# Side-chain changes in a minibinder against an NTF2 domain-containing protein

The target was an NTF2 domain-containing protein from Lophotrochozoa.

Target sequence: MIATWSMTVTMILIVIKKLYLDTATLVWNGTSVTGAGEILQFHEGLPSSVHTVECLDSQPILSVVTQDQTTIIVTVGGTVKYEGNAQKTFSQNFMLTAQDSSWRVVTDCMRTFD

Starting binder sequence: EEEEEEEEDEEFRLLSLALRRWIMIAEAVVRAALRYADDEDKEKLEELLEVIDKMEEAFEKKDVKELIKLMRKLVRILSR

Structure prediction before any mutation:
């Protein structure tokens, strides 16, 4: 139904607004995108994909660098299957910050490999 | 009846295209945040992870109604 799709789009926008800072940045296979809304729009142009996470590591950034703001670096590795394409290995990293009991993405960098 | 089934299949395709990638990202964020969150934040993060895990199960079963229900719950938790 058209109503279900409209509600789905609205809910996805809310998720992105709560998951990413408004000024967050993405680098996807070398392409730079700035802004949470622009990141959403960029992903809408990609084929459907299923990711399988095989490893996840994280560590905090030294507080002297972040002026005592809680910030962590997350590294993700695994495989991704894009519709119509062979499965690939991917690597992705995030910088997360904690603000007002909310954990948000500051930067997102993703790379696929054959 | 046939139109209804075609609408559900299209709904699942659109949900998969629009949402599934973001759920993987949300899971990574929540799992990483849980390692460093204080007790104040952990309860909300655990609620989020539970919903995310159920959404992944619902994607495997192609259960559109459950996905929509879980999406509403996810938004409600994120909005607190």
């Amino acid at each position: 139904m058209i109503a279900t799709w409209s509600m789905t789009v609205t809910m996805i926008l809310i998720v992105i607004k709560k998951l990413y800072l408004d000024t967050a940045t993405l680098v996807w296979n070398g392409t730079s995108v700035t802004g949470a809304g622009e990141i959403l729009q960029f992903h809408e142009g990609l084929p459907s994909s299923v990711h399988t996470v095989e490893c996840l590591d994280s560590q905090p950034i030294l507080s002297v660098v972040t002026q005592d703001q809680t910030t962590i670096i997350v590294t993700v590795g695994g495989t991704v299957k894009y519709e119509g394409n062979a499965q690939k290995t991917f690597s992705q990293n995030f910088m997360l910050t904690a603000q007002d009991s909310s954990w948000r993405v500051v930067t997102d960098c993703m790379r696929t490999f054959d | 009846e046939e139109e209804e089934e075609e609408e559900e299949d299209e709904e699942f395709r659109l949900l998969s295209l629009a949402l599934r990638r973001w759920i993987m990202i949300a899971e990574a964020v929540v799992r990483a945040a849980l390692r460093y969150a204080d007790d104040e934040d952990k309860e909300k993060l655990e609620e989020l992870l539970e919903v995310i895990d159920k959404m992944e199960e619902a994607f495997e079963k192609k259960d559109v109604k459950e996905l929509i229900k879980l999406m509403r719950k996810l938004v409600r938790i994120l909005s607190r």

All structures and outcomes were computed predictions, and nothing was measured in a laboratory.

## Candidate 1

The binder's first helix received phenylalanine in place of Leu14 and proline in place of Arg21. Leu14 had touched target Trp5, while Arg21 had hydrogen-bonded to target Ser49 and the backbone of His43 and Pro47. Versus the starting design, the candidate was predicted to bind more weakly.

Phe14 reached more target residues, but Pro21 only grazed target Ser49. Lost hydrogen bonds and proline's tendency to disrupt helices were plausible causes. Only improvements were carried forward, so the starting design remained the running best.

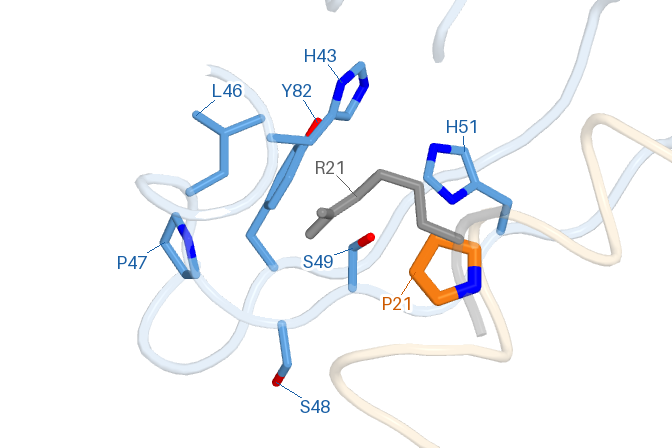
Proline in place of Arg21 near target His43, Pro47 and Ser49, with the old side chain gray, the new one orange and target residues blue. Each close-up shows one of several predicted models, with close polar atoms joined by dashes; a bond that most other predictions lack is treated as absent in the text.

## Candidate 2

This candidate had phenylalanine in place of Leu15, which had rested on target Thr8, and arginine in place of Leu74, a third-helix residue that had brushed target Val15. The predicted effect on binding was strongly negative.

The binder could not be placed reliably. Extra bulk or a charge beside nonpolar surface may have interfered, but neither could be singled out.

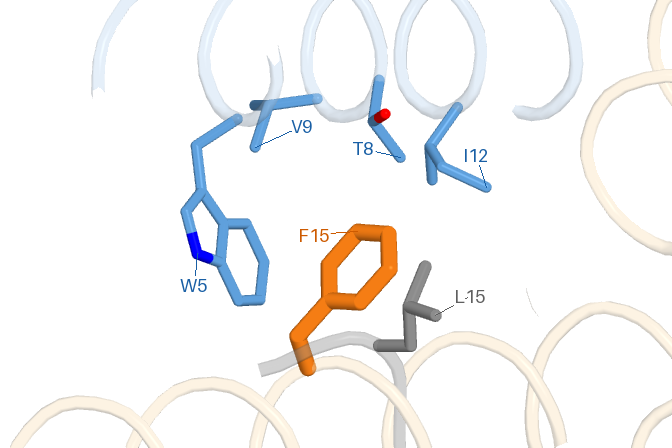
Phenylalanine in place of Leu15, with target Trp5, Thr8 and Ile12.

## Candidate 3

The second helix received lysine in place of Glu40, which had scarcely reached target Ser101. Modelling suggested that the change did not appreciably affect recognition of the target.

Lys40 made the same marginal contact, so the reversed charge probably lay too far toward the rim to matter.

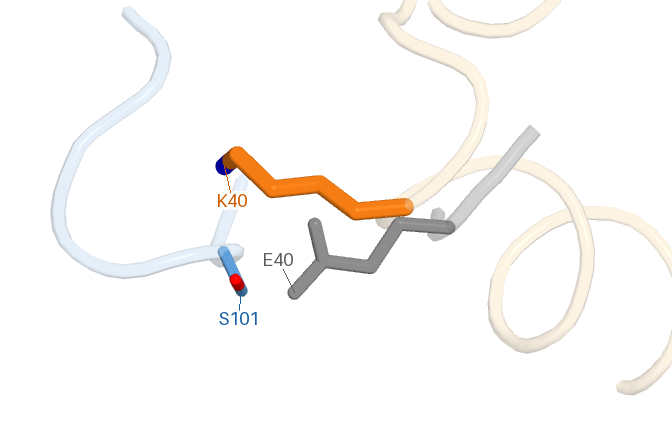
Lysine in place of Glu40, with target Ser101.

## Candidate 4

The changes were tryptophan in place of Tyr36, late in the first helix, and tyrosine in place of Asp41, in the second. Tyr36 had lain against target Ser58, Pro60 and Ile72 and hydrogen-bonded to the Ser58 backbone; Asp41 had touched target Ser101. In a word, the predicted result was neutral.

Trp36 kept those neighbours and a bond to target Ser58, and Tyr41 added target Ala98 and Trp103. Binder Arg35 lost its own bond to Ser58, so gains and losses may have cancelled.

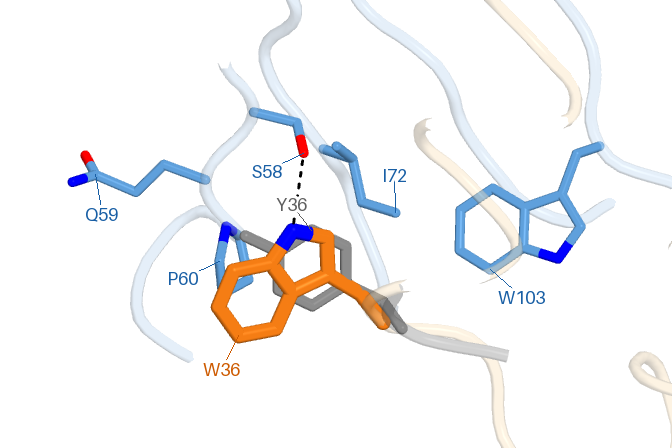
Tryptophan in place of Tyr36, with target Ser58, Gln59, Pro60 and Ile72.

## Candidate 5

The third helix received asparagine in place of Leu78, which had leaned on target Val15 and Lys18. As modelled, the change appeared to impair binding severely.

Asn78 lost target Val15 and hardly reached Lys18, and some first-helix contacts also disappeared. A polar amide was probably a poor substitute for leucine's hydrophobic surface.

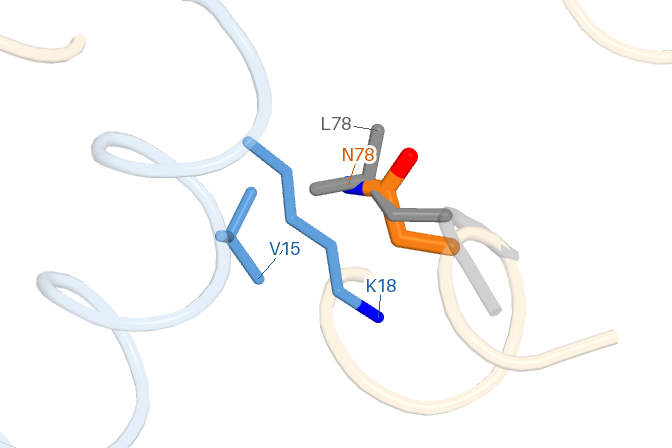
Asparagine in place of Leu78, with target Val15 and Lys18.

## Candidate 6

Midway along the first helix came methionine in place of Trp22 and tyrosine in place of Ile25. Trp22 had nestled among target Ile16, Tyr20, Ile39, Leu40 and His43, and Ile25 against target Leu19 and Phe94. The candidate was predicted to be a far worse binder than the running best.

Met22 instead met target Ile12 and Val15, while Tyr25 hydrogen-bonded to target Tyr20 and Asp108. The new bonds apparently did not repay the lost packing, although neither change was tested alone.

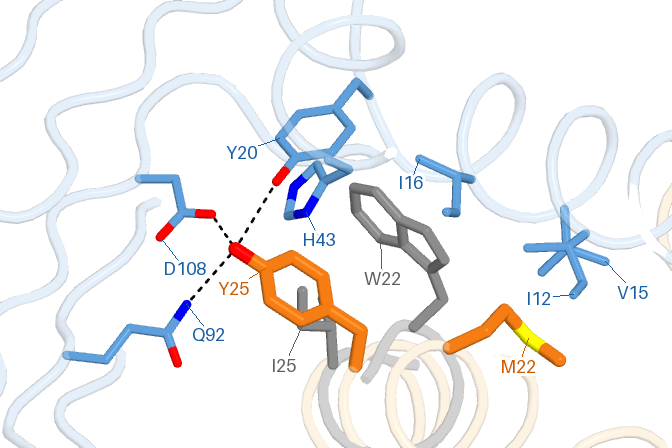
Methionine in place of Trp22 and tyrosine in place of Ile25, with target Ile12, Tyr20, His43 and Asp108.

## Candidate 7

This candidate had leucine in place of Tyr36, whose ring had touched target Pro60 and Ile72 beside its bond to Ser58. Versus the running best, it was predicted to bind much more weakly.

No dependable arrangement of the complex emerged. Since tryptophan had been tolerated in candidate 4, the site probably favored a large ring, a hydrogen-bond donor or both, and leucine offered neither.

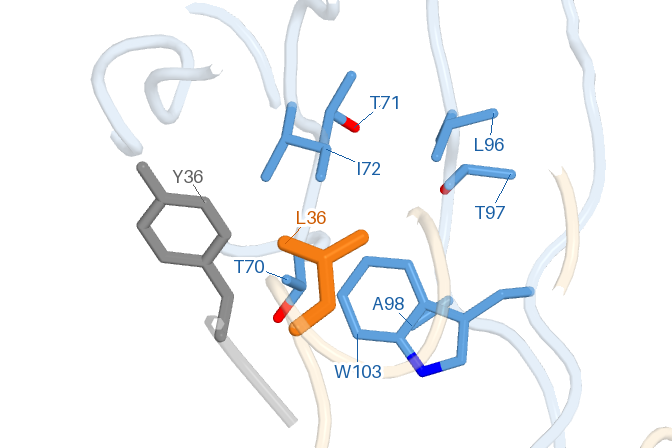
Leucine in place of Tyr36, overlaid on the earlier design's pose, with target Ile72, Leu96 and Trp103.

## Candidate 8

The change was aspartate in place of Glu40, shortening a side chain that had only skimmed target Ser101. The predicted effect on binding was neutral.

Asp40 made no lasting contact with the target, again suggesting that this position contributed little.

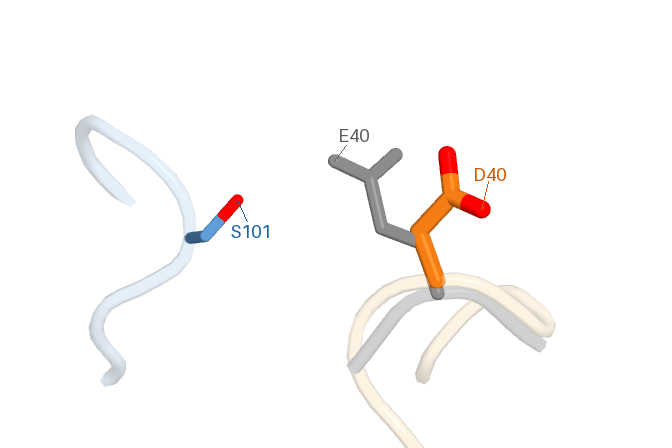
Aspartate in place of Glu40, with target Ser101.

## Candidate 9

The third helix received asparagine in place of Met71, which had rested on target Met11 and Ile12. Modelling suggested that the change hindered recognition of the target.

Asn71 kept both neighbours and hydrogen-bonded to the backbone of target Met11, but binder Val75 lost contact with that residue. This hydrophobic patch probably suited a nonpolar partner better.

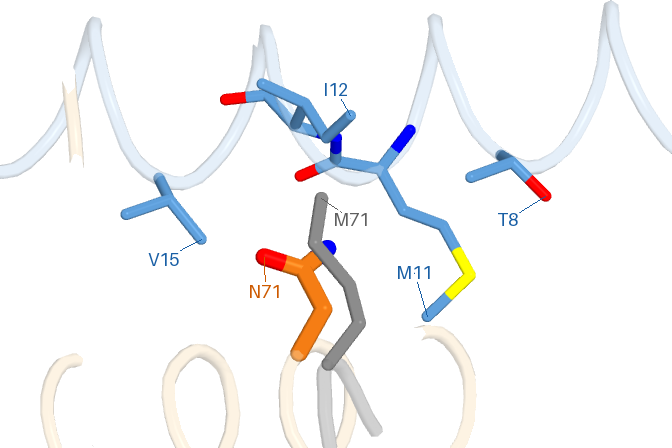
Asparagine in place of Met71, with target Met11 and Ile12.

## Candidate 10

The first helix received isoleucine in place of Arg21 and glutamine in place of Met24. Arg21 had bonded to target His43, Pro47 and Ser49, and Met24 had touched target His51 and Val53. In short, the predicted result was much worse.

The binder's position became uncertain, leaving no contacts to interpret. Losing arginine's hydrogen bonds may have mattered, as in candidate 1, but glutamine could also have contributed.

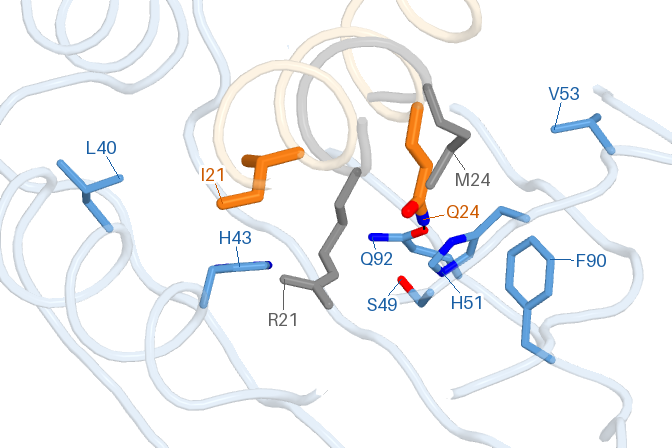
Isoleucine in place of Arg21 and glutamine in place of Met24, with target His43, Ser49, His51 and Val53.

## Candidate 11

The changes were methionine in place of Ala18, a first-helix neighbour of target Trp5, and phenylalanine in place of Asp41, which had touched target Ser101. As modelled, the pair appeared to impair binding.

Met18 reached target Val9, Ile12 and Glu44, while Phe41 stayed on Ser101. Binder Arg21 and Val29 lost some packing, perhaps because added bulk shifted the helix, though the responsible change was not isolated.

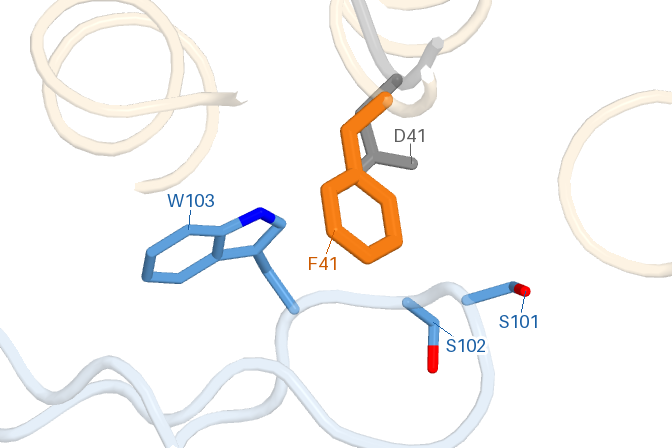
Phenylalanine in place of Asp41, with target Ser101, Ser102 and Trp103.

## Candidate 12

This candidate had histidine in place of Met71, the partner of target Met11 and Ile12. It was predicted to be a far worse binder than the running best.

His71 bonded to the backbone of target Met11 and exchanged Ile12 for Val15, while some first-helix contacts were lost. As with asparagine, a hydrogen bond seemed insufficient to offset polarity on this nonpolar surface.

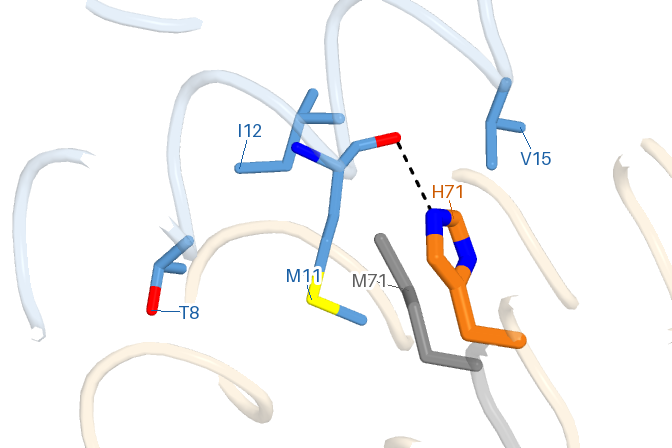
Histidine in place of Met71, with target Met11, Ile12 and Val15.

## Candidate 13

The first helix received leucine in place of Ala32, which had sat against Val74 on a target strand. Versus the running best, predicted binding was much weaker.

The complex could not be modelled with confidence. The helix probably approached the strand too closely to accommodate leucine.

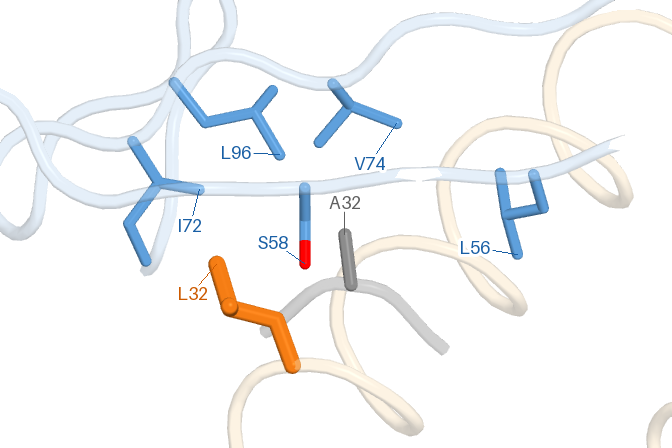
Leucine in place of Ala32, with target Leu56, Ile72 and Val74.

## Candidate 14

Early in the first helix came lysine in place of Glu11 and alanine in place of Leu15, which had touched target Thr4 and Thr8, respectively. The predicted effect on binding was negative.

Both new residues, along with binder Phe12, met target Trp5, while binder Leu14 lost it. This rearrangement may have fitted less well, but could not be assigned to either change.

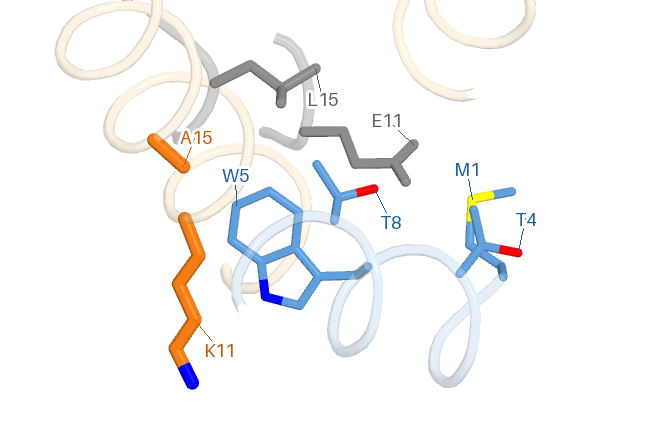
Lysine in place of Glu11 and alanine in place of Leu15, with target Thr4, Trp5 and Thr8.

## Candidate 15

This candidate combined leucine in place of Ala32, beside target Val74, with asparagine in place of Tyr36, beside target Ser58, Pro60 and Ile72. Modelling suggested that the pair greatly hindered recognition of the target.

No trustworthy placement resulted. Leu32 alone had already caused a large predicted loss, so asparagine's own effect remained unknown.

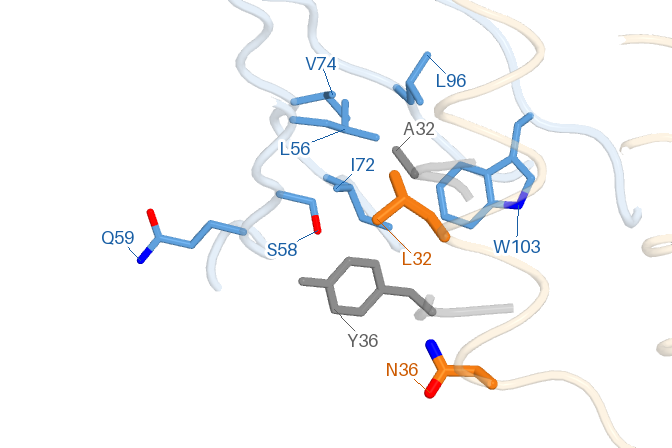
Leucine in place of Ala32 and asparagine in place of Tyr36, with target Ser58, Ile72 and Val74.

## Candidate 16

The change was tyrosine in place of Met24, which had lain on His51 and Val53 of a target strand. In a word, the predicted result was better.

Tyr24 kept those contacts, extended to target Val76, Phe90 and Gln92, and hydrogen-bonded to Gln92. Its ring probably covered strand surface that methionine had left open while giving its hydroxyl a partner. This candidate became the running best.

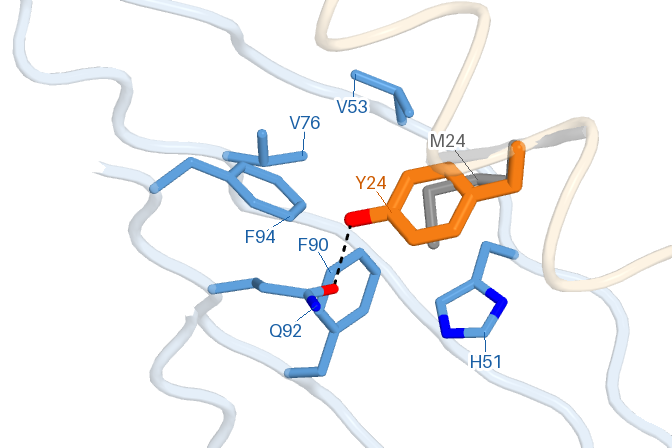
Tyrosine in place of Met24, with target His51, Val53, Val76, Phe90 and Gln92.

## Candidate 17

The Tyr24 design received phenylalanine in place of Leu14, which had touched target Trp5. As modelled, the change appeared to leave binding essentially unaffected, and it was not kept.

Phe14 added target Thr8 and binder Glu11 bonded to target Thr4, but binder Asp41 lost a bond to target Trp103. This tolerance pointed to proline as the likelier problem in candidate 1, although the background differed.

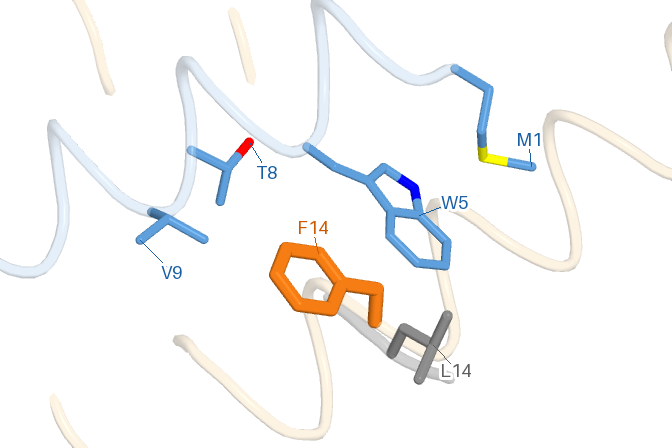
Phenylalanine in place of Leu14, with target Trp5 and Thr8.

## Candidate 18

The changes were arginine in place of Glu11, which now only grazed target Met1 and Thr4, and valine in place of Leu74, which had brushed target Val15. The candidate was predicted to be a worse binder than the running best.

Arg11 settled against target Trp5 and Val74 against target Val15. These added contacts did not explain the decline.

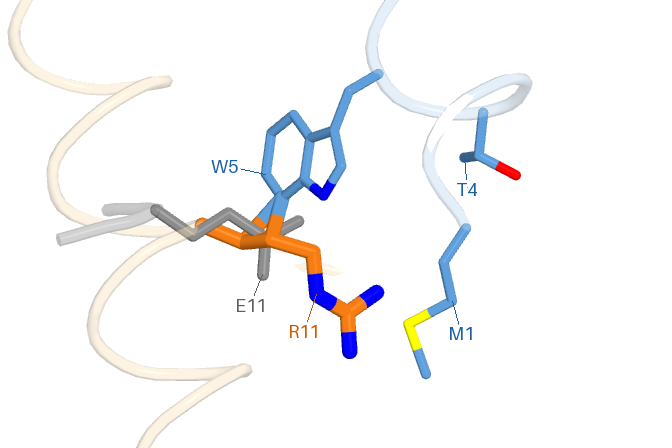
Arginine in place of Glu11, with target Met1, Thr4 and Trp5.

## Candidate 19

This candidate had tyrosine in place of Trp22 and leucine in place of Met71. In the running best, Trp22 had touched target Ile16, Tyr20, Leu40 and His43, and Met71 had touched target Thr8, Met11 and Ile12. Versus that design, the candidate was predicted to bind more tightly, and both changes were kept.

Tyr22 retained its predecessor's neighbours, added target Leu19 and hydrogen-bonded to His43. Leu71 touched only target Met11, while binder Leu74 closed onto target Val15. An aromatic ring with a new polar partner may have helped, as may the third helix's repacking, but their contributions were not separated.

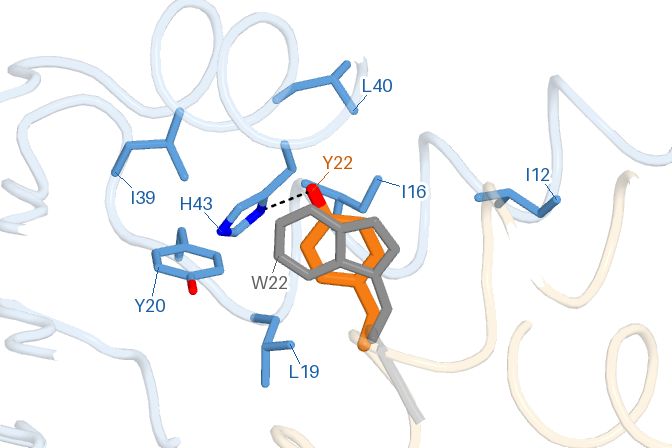
Tyrosine in place of Trp22, with target Ile16, Leu19, Tyr20, Leu40 and His43.

## Best design and what the target favored

Candidate 19 was the best overall. It carried Tyr22, Tyr24 and Leu71, had a confidently modelled interface, and was predicted to bind far better than the starting design.

Final binder sequence: EEEEEEEEDEEFRLLSLALRRYIYIAEAVVRAALRYADDEDKEKLEELLEVIDKMEEAFEKKDVKELIKLLRKLVRILSR

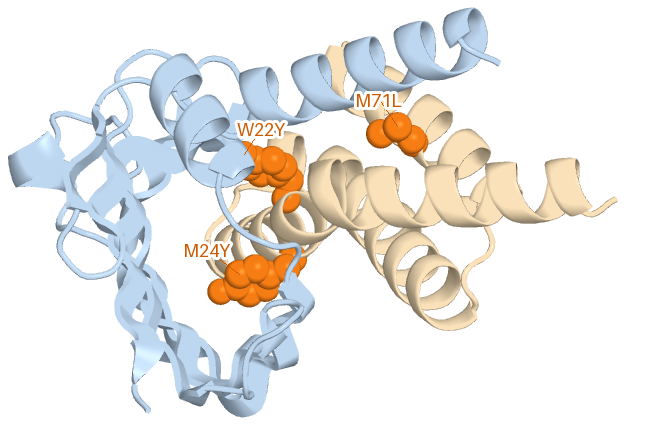
The final complex, with the target pale blue, the binder pale orange and side chains that differ from the start as orange spheres.

The binder's first helix carried most of the interface. There the predictions favored aromatic side chains that also formed hydrogen bonds: Tyr24 with target Gln92, Tyr36 with target Ser58, and Tyr22, tested only alongside Leu71, with target His43. They also favored a small residue at binder position 32 and, judging from paired changes, retaining Arg21 and Ile25. On the third helix, they favored nonpolar side chains at positions 71 and 78, facing target Met11 and Val15.

The predictions argued against polar residues at binder positions 71 and 78, even where a new hydrogen bond formed, and against leucine at 32 or 36. Pairs that placed a positive charge at 11 or replaced Leu15 or Leu74 also fared poorly. Changes at 40 and phenylalanine at 14 were tolerated but brought no predicted gain.